# Tuning an antibody against a bacterial HAD family hydrolase

The surface this antibody covers is a helix and the loops beside it, on a bacterial HAD family hydrolase. Hydrophobic side chains lie next to charged ones along the helix, and the loop that follows exposes some backbone. The binder is an Fv, made of a heavy and a light variable domain.

Target sequence: MITKAIRNCLANAKERKWDKTYWAFDIHGTILRPTCQTGVISTEFYPFAKEVLQLLSTRKDIVRILYTCSYPNEIVEYVKYFEDHQIHFDHVNENPDVGAGAYGFYERKFYFNVLFEDKAGFDPLTDWEDVLKLIQTFEI

Starting design: VH: QVQLQESGPGLVEPSGTLSLTCAVSGGSIENRDLLTWVRQTPGTGLEWIGEIFFKQLIQYNPSLKSRVTISVDKSKNQFSLKLSSVIAADTAAYYCARLRLTPIEDDYWGQGTLVTVSS VL: DIQMTQSPSSLSASVGDRVSITCRASQNINNKLNWYQQKPGKAPKLLINAASTLQSGVPSRVSGSGSGTDFTLTISSLQSEDFATYYCQQTHGNYKTFGQGTKVEIK

Backbone model:
Amino acid sequence: MITKAIRNCLANAKERKWDKTYWAFDIHGTILRPTCQTGVISTEFYPFAKEVLQLLSTRKDIVRILYTCSYPNEIVEYVKYFEDHQIHFDHVNENPDVGAGAYGFYERKFYFNVLFEDKAGFDPLTDWEDVLKLIQTFEI
Amino acid sequence: QVQLQESGPGLVEPSGTLSLTCAVSGGSIENRDLLTWVRQTPGTGLEWIGEIFFKQLIQYNPSLKSRVTISVDKSKNQFSLKLSSVIAADTAAYYCARLRLTPIEDDYWGQGTLVTVSS
Amino acid sequence: DIQMTQSPSSLSASVGDRVSITCRASQNINNKLNWYQQKPGKAPKLLINAASTLQSGVPSRVSGSGSGTDFTLTISSLQSEDFATYYCQQTHGNYKTFGQGTKVEIK
């Protein structure tokens, strides 16, 4: 399911000659298991989530965007945690490379090509492995 | 080596606006940089003013929030502090900093600049 | 607002002395507490983060302990370079708060 969205993204990028694609990621229920502890961030990765994000972080042609409702102080802690694991995000809850009128009406919704979100049907227990197998076929 | 240097007027009239710029050299400001302003007086010690992260995640000291603005200009490799409606109590040494994200990195601080609020 | 109360406000000590500085938070901040050292005319230097984690290049005679609301910085055998002002800082909330500082002076 998610791999179909990724393949379509790659096909469009090739056809349109885009040098970058924009991938948006939720944190809780997608990358990291939710926590019920107030003031403590989750640190438990779903299976293969870390490995996929580490590989994606080596690429110049993929812009990674955090898409999260976390509070600002939690986002700072999450980014620090991700950096400790060589996982890099370029933006949070925005895409400044794509203006409000480019490719559509993006004043309240930022532009992305691929969305990783459990509320949109991404299964974090099984789907990260399928993504890993796909991205391992990407050109360096 | 990354270096930070504060600049701006050393004297500001009451009710005016304190405006400082932190110039970064020896490296570029990145979206992921944690950029902060701190001030200090002999009587009150260190006071955190605020921070900016990813150019958009801004947090301010609640006592200053109504009067303070922190911003980043990546094209000039600078970040800035504005404090409006200044009073004598705003007389302080002002420091800019880029704080580490990981335990193996270093913090980088400016040398500090004194701003006096006086008529 | 989370308030941080340091004590003492100043102390006098000799080289070789053991000194302790305490910091109390107005509410539980878990281990979200930093200790800074500042010498006259210099920017603050981080010594300890997360209550007890010593930063690179900080000598082992410096240690931090505590959690919740009560925290302690200890210098086990004071050296000449340790005469400075020390600040605790909470990092628990959306905003940061320093204690009022503790000046460590040579006796």

Numbering runs sequentially along each chain, with no antibody scheme. Binder residues are marked heavy or light, and all others belong to the target. Every structure and outcome here is a computed prediction, untested by experiment. Each round is compared with the baseline, the best design so far.

## Round 1: heavy F54D

Heavy F54, in CDR-H2, rests against target V79 and the loop from F89 to V92. True or false: heavy F54D is predicted to bind less tightly than the baseline?

True, far less tightly. The variant has no reliably modelled position on the target. Aspartate probably fares badly because it puts a charge, which prefers water, against a largely hydrophobic patch.

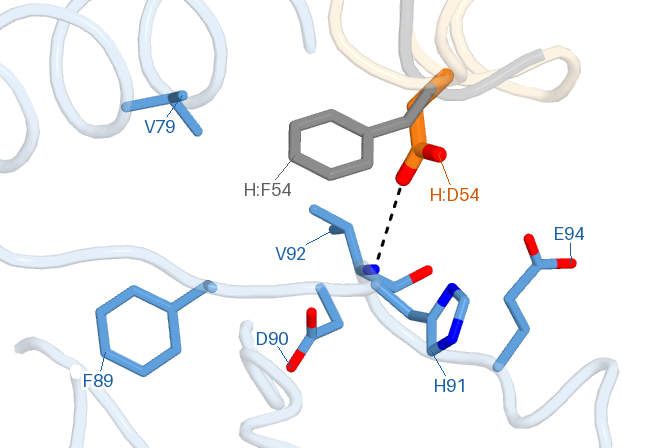
Heavy F54D, with the old side chain in gray, the new one in orange, and target residues including V79, F89 and V92 in blue. Dashes in these pictures mark polar contacts in a single prediction; the text goes by what most predictions agree on, which may be fewer bonds.

## Round 2: heavy R32N

Heavy R32, in CDR-H1, lies against target E83 and forms a salt bridge with it. True or false: with heavy R32N, predicted binding falls short of the baseline?

True, by a wide margin. The binding geometry becomes uncertain, but a short, neutral asparagine cannot form a salt bridge, which likely explains the loss.

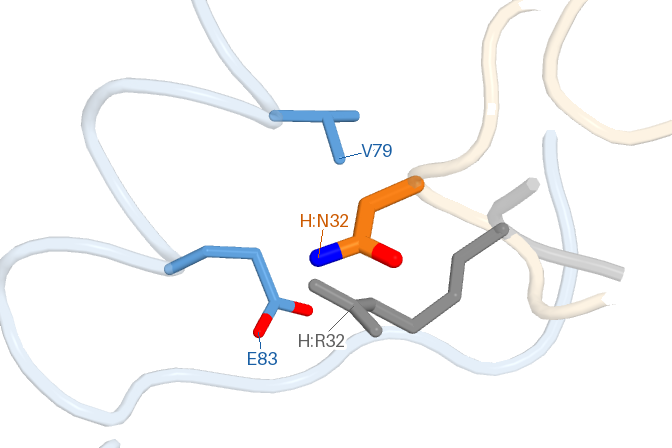
Heavy R32N, overlaid on the earlier design's pose, near target V79 and E83.

## Round 3: heavy L34M / light N30S

Heavy L34, in CDR-H1, grazes target V76 and K80, while light N30, in CDR-L1, brushes the loop from T38 to V40. If the binder carried heavy L34M / light N30S, would predicted binding get stronger?

No, it would weaken, and the starting design stays. With no dependable pose, contacts cannot show which substitution is responsible.

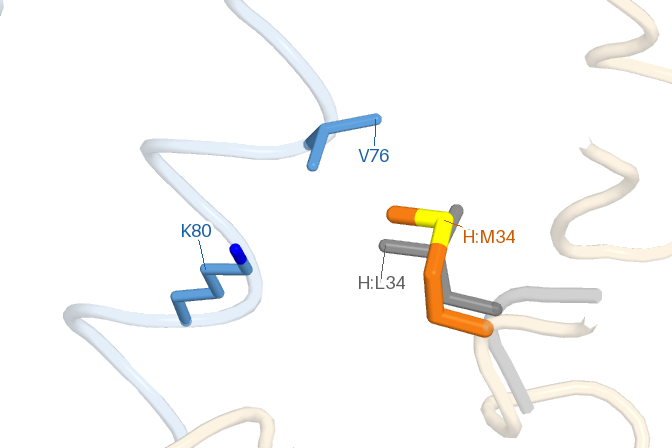
Heavy L34M beside target V76 and K80.

## Round 4: heavy F53W/R100G/L101I

Heavy F53, in CDR-H2, sits on target V76 and V79. In CDR-H3, heavy L101 leans on K80, which heavy R100 only skims. Would heavy F53W/R100G/L101I impair recognition?

Yes, predicted recognition suffers badly, and no clear pose emerges. Tryptophan may crowd the helix and glycine may loosen the binder's loop, but the effects cannot be separated.

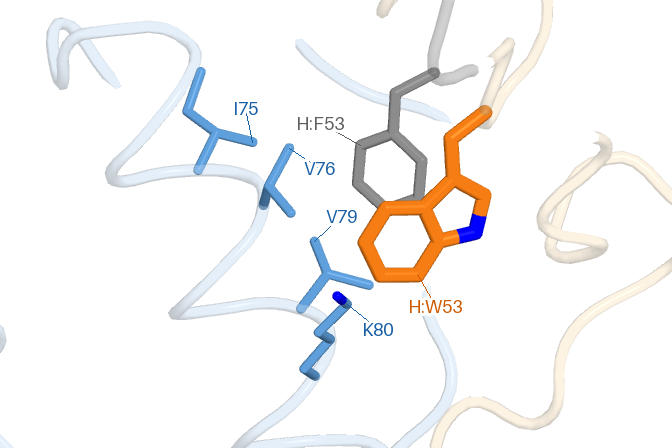
Heavy F53W with target I75, V76, V79 and K80.

## Round 5: heavy K55M

Heavy K55, in CDR-H2, has no lasting contact with the target. True or false: heavy K55M is predicted to bind less tightly than the baseline?

False. It is predicted to bind more tightly and becomes the baseline. Methionine makes no consistent contact either, so direct contacts do not explain the gain. Removing a charge beside the loop's hydrophobic residues may help.

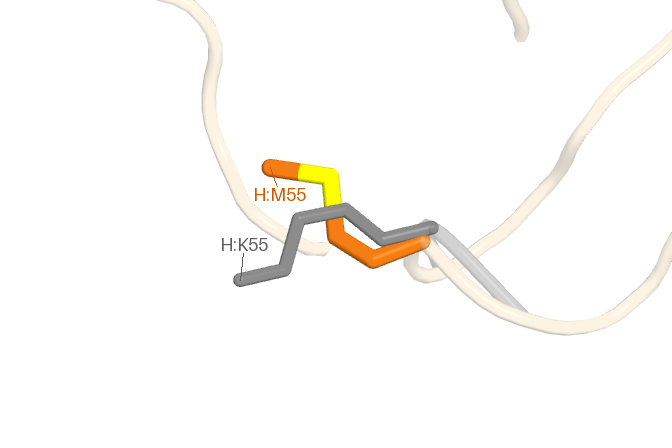
Heavy K55M, with no target residue near enough to draw.

## Round 6: heavy R32N/F53H/F54Q

In this baseline, heavy R32 pairs with target E83 and hydrogen bonds to H88. Heavy F53 covers I75, V76 and V79, and heavy F54 keeps its patch. True or false: with heavy R32N/F53H/F54Q, predicted binding no longer matches the baseline?

True, it is much weaker, and the binder's placement is unclear. Heavy R32N was already costly alone, and making both phenylalanines polar probably adds to the damage.

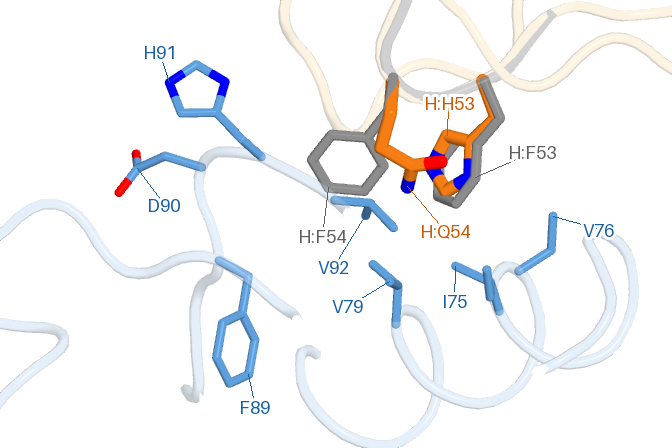
Heavy F53H/F54Q, overlaid on the earlier design's pose, near target I75, V76, V79 and F89 to V92.

## Round 7: heavy R32Y/F54I/T102A

Heavy R32 and CDR-H3's heavy T102 both touch target E83, while heavy F54 spans V79 and the adjoining loop. Would heavy R32Y/F54I/T102A strengthen predicted binding?

No, it would weaken sharply, leaving no trustworthy pose. Losing the salt bridge is a plausible cause, though the smaller isoleucine and alanine may also give up packing.

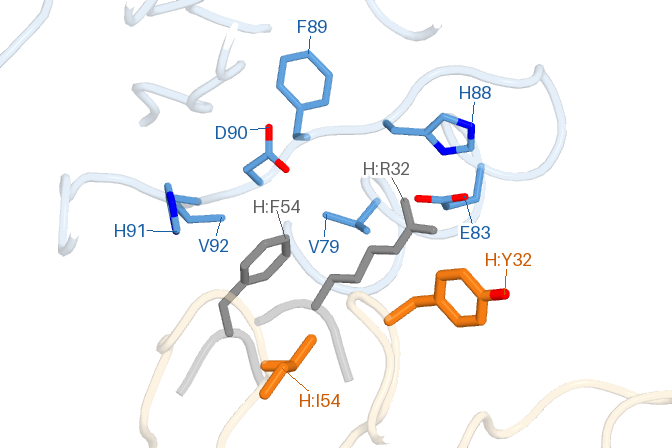
Heavy R32Y/F54I with target V79, E83 and H88 to V92.

## Round 8: light T91Y

Light T91, in CDR-L3, makes no regular contact with the target. Is it true that light T91Y would impair recognition?

Yes, predicted recognition declines. Tyrosine finds no steady partner, and heavy T102 loses its contact with target E83. The bulky ring may nudge CDR-H3, disturbing the interface indirectly.

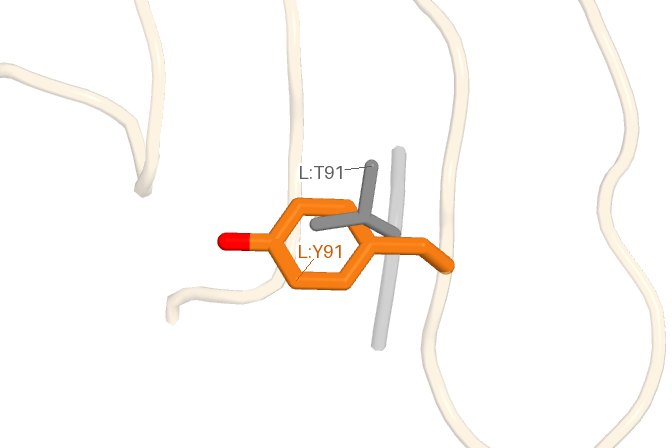
Light T91Y, with no target residue close enough to show.

## Round 9: heavy L101Q/P103R

In CDR-H3, heavy L101 rests on target K80 and heavy P103 just reaches D84. True or false: heavy L101Q/P103R is predicted to bind less tightly?

False. Predicted binding is roughly equal, and the baseline stays. Glutamine still lies against K80, while arginine only grazes D84 and forms no salt bridge. Placing opposite charges near each other is apparently not enough.

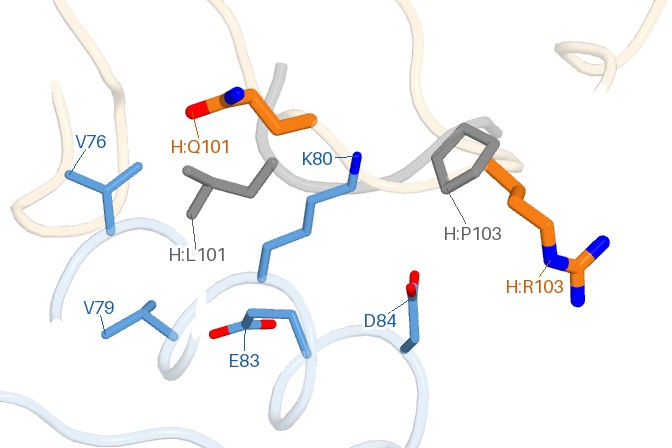
Heavy L101Q/P103R near target K80, E83 and D84.

## Round 10: heavy F54N/Q56K

Heavy F54 covers the patch around target F89. Nearby, heavy Q56 hydrogen bonds to the V92 backbone and touches E94. True or false: with heavy F54N/Q56K, predicted binding drops below the baseline?

True, far below, and the complex cannot be modelled with confidence. As in round 1, a small polar side chain probably replaces the ring poorly, although the lysine may contribute.

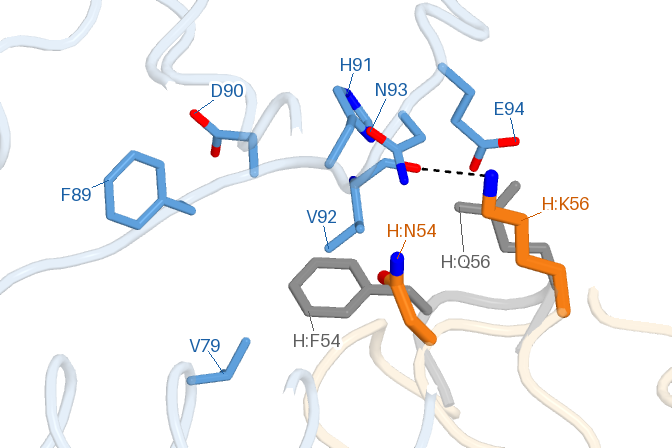
Heavy F54N/Q56K with target V79 and F89 to E94.

## Round 11: heavy F53Y

Heavy F53 presses against target I75, V76 and V79. If the binder carried heavy F53Y, would predicted binding get stronger?

No, it would be much weaker, with no convincing pose. Tyrosine adds only a hydroxyl, which suggests that this hydrophobic site has little room for extra length or a buried polar group.

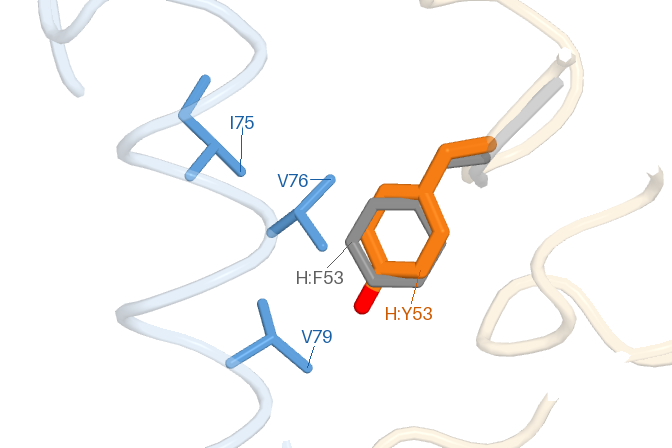
Heavy F53Y beside target I75, V76 and V79.

## Round 12: heavy F53P/F54L/R100K

Heavy F53 and F54 together cover the target's hydrophobic helix face and neighboring loop, while heavy R100 brushes K80. Would heavy F53P/F54L/R100K impair recognition?

Yes, severely in the prediction, and the pose is unresolved. Proline restricts the backbone and may distort CDR-H2, but none of these substitutions is tested alone.

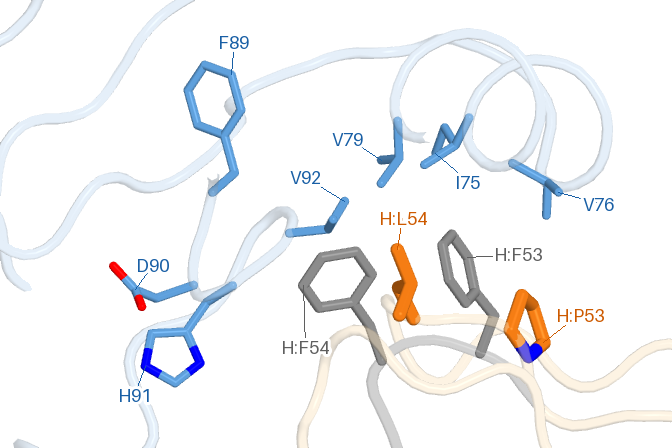
Heavy F53P/F54L, overlaid on the earlier design's pose, near target I75, V76, V79 and F89 to V92.

## Round 13: heavy D107E / light G93S

Heavy D107, in CDR-H3, has no stable target contact, and light G93, in CDR-L3, skims N73. True or false: heavy D107E / light G93S is predicted to bind less tightly?

False. Predicted binding tightens, and both substitutions join heavy K55M in the baseline. Their own contacts are unchanged. Elsewhere, heavy L101 gains packing with target V79, heavy E105 meets K80, and light N30 hydrogen bonds to the G39 backbone, while heavy T102 leaves E83. Either substitution, or both, may help the loops settle differently.

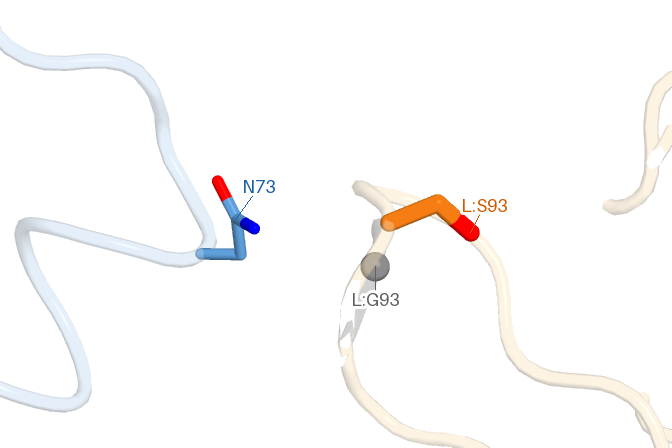
Light G93S beside target N73.

## Round 14: heavy L57Y

Heavy L57, in CDR-H2, touches target I75. True or false: with heavy L57Y, the binder is no longer expected to bind as well as the baseline?

False. It is expected to bind about as well, and the leucine stays. Tyrosine reaches target P72, I75 and V92 and hydrogen bonds to N93. The cost of pulling its hydroxyl from water may offset these added contacts.

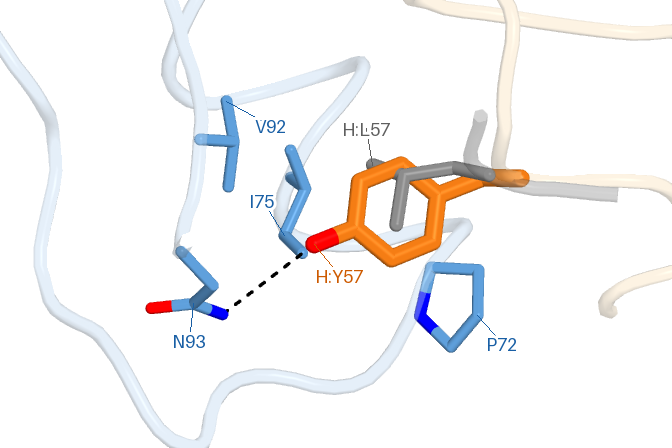
Heavy L57Y with target P72, I75, V92 and N93.

## Round 15: heavy F53L/F54V/L57V

Heavy F53 lies on target I75, V76 and V79, heavy F54 on V79 and F89 to V92, and heavy L57 on I75. Would heavy F53L/F54V/L57V strengthen predicted binding?

Yes, it would, and all three are kept. Heavy L53 holds target V79, heavy V54 has no persistent contact, and heavy V57 meets P72, I75 and V92. Heavy M55 gains V79 and heavy L34 settles on V76, although heavy Q56 loses its hydrogen bond to the V92 backbone. The smaller, still hydrophobic side chains seem to let CDR-H2 repack, with methionine covering much of the surface that heavy F54 vacates. No single substitution can take the credit.

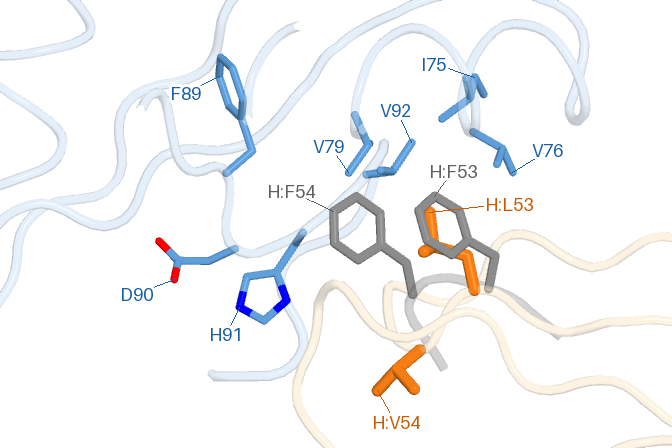
Heavy F53L/F54V with target I75, V76, V79 and F89 to V92.

## The resulting design

The best design carries heavy F53L/F54V/K55M/L57V/D107E and light G93S. It is predicted to bind far better than the start, with a confidently modelled interface.

Final sequence: VH: QVQLQESGPGLVEPSGTLSLTCAVSGGSIENRDLLTWVRQTPGTGLEWIGEILVMQVIQYNPSLKSRVTISVDKSKNQFSLKLSSVIAADTAAYYCARLRLTPIEDEYWGQGTLVTVSS VL: DIQMTQSPSSLSASVGDRVSITCRASQNINNKLNWYQQKPGKAPKLLINAASTLQSGVPSRVSGSGSGTDFTLTISSLQSEDFATYYCQQTHSNYKTFGQGTKVEIK

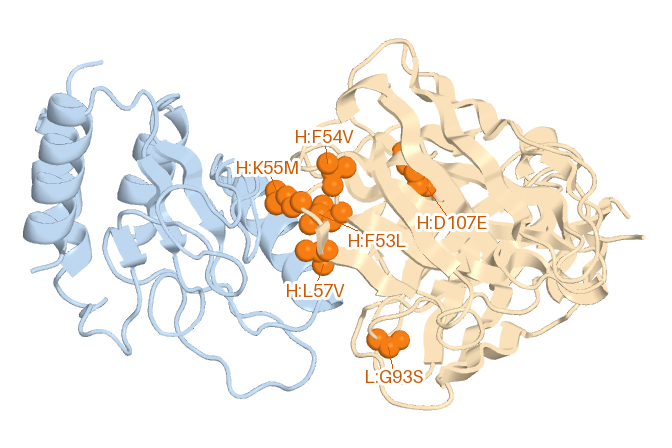
The whole final complex, with the target in pale blue, the binder in pale orange, and side chains that differ from the start as orange spheres.

## What this target wants from a binder

The predictions favor a hydrophobic CDR-H2 over target I75, V79, F89 and V92. Leucine at heavy 53, methionine at heavy 55 and valine at heavy 57 supply that core. The ring at heavy 54 appears dispensable when its neighbors repack, so these positions are best considered together.

Around the core, the predictions favor matched charges: heavy R32 with target E83, heavy E105 with K80, and light K32 with E77. Polar groups secure the edges, with heavy N31 hydrogen bonding to the D90 backbone and light H92 and N94 to target N73. Heavy 101 seems to need a side chain that can lie along K80, as both leucine and glutamine do.

The predictions argue against removing the arginine at heavy 32, putting polar or charged groups at heavy 53 or 54, enlarging the ring at heavy 53, and placing a bulky tyrosine at light 91.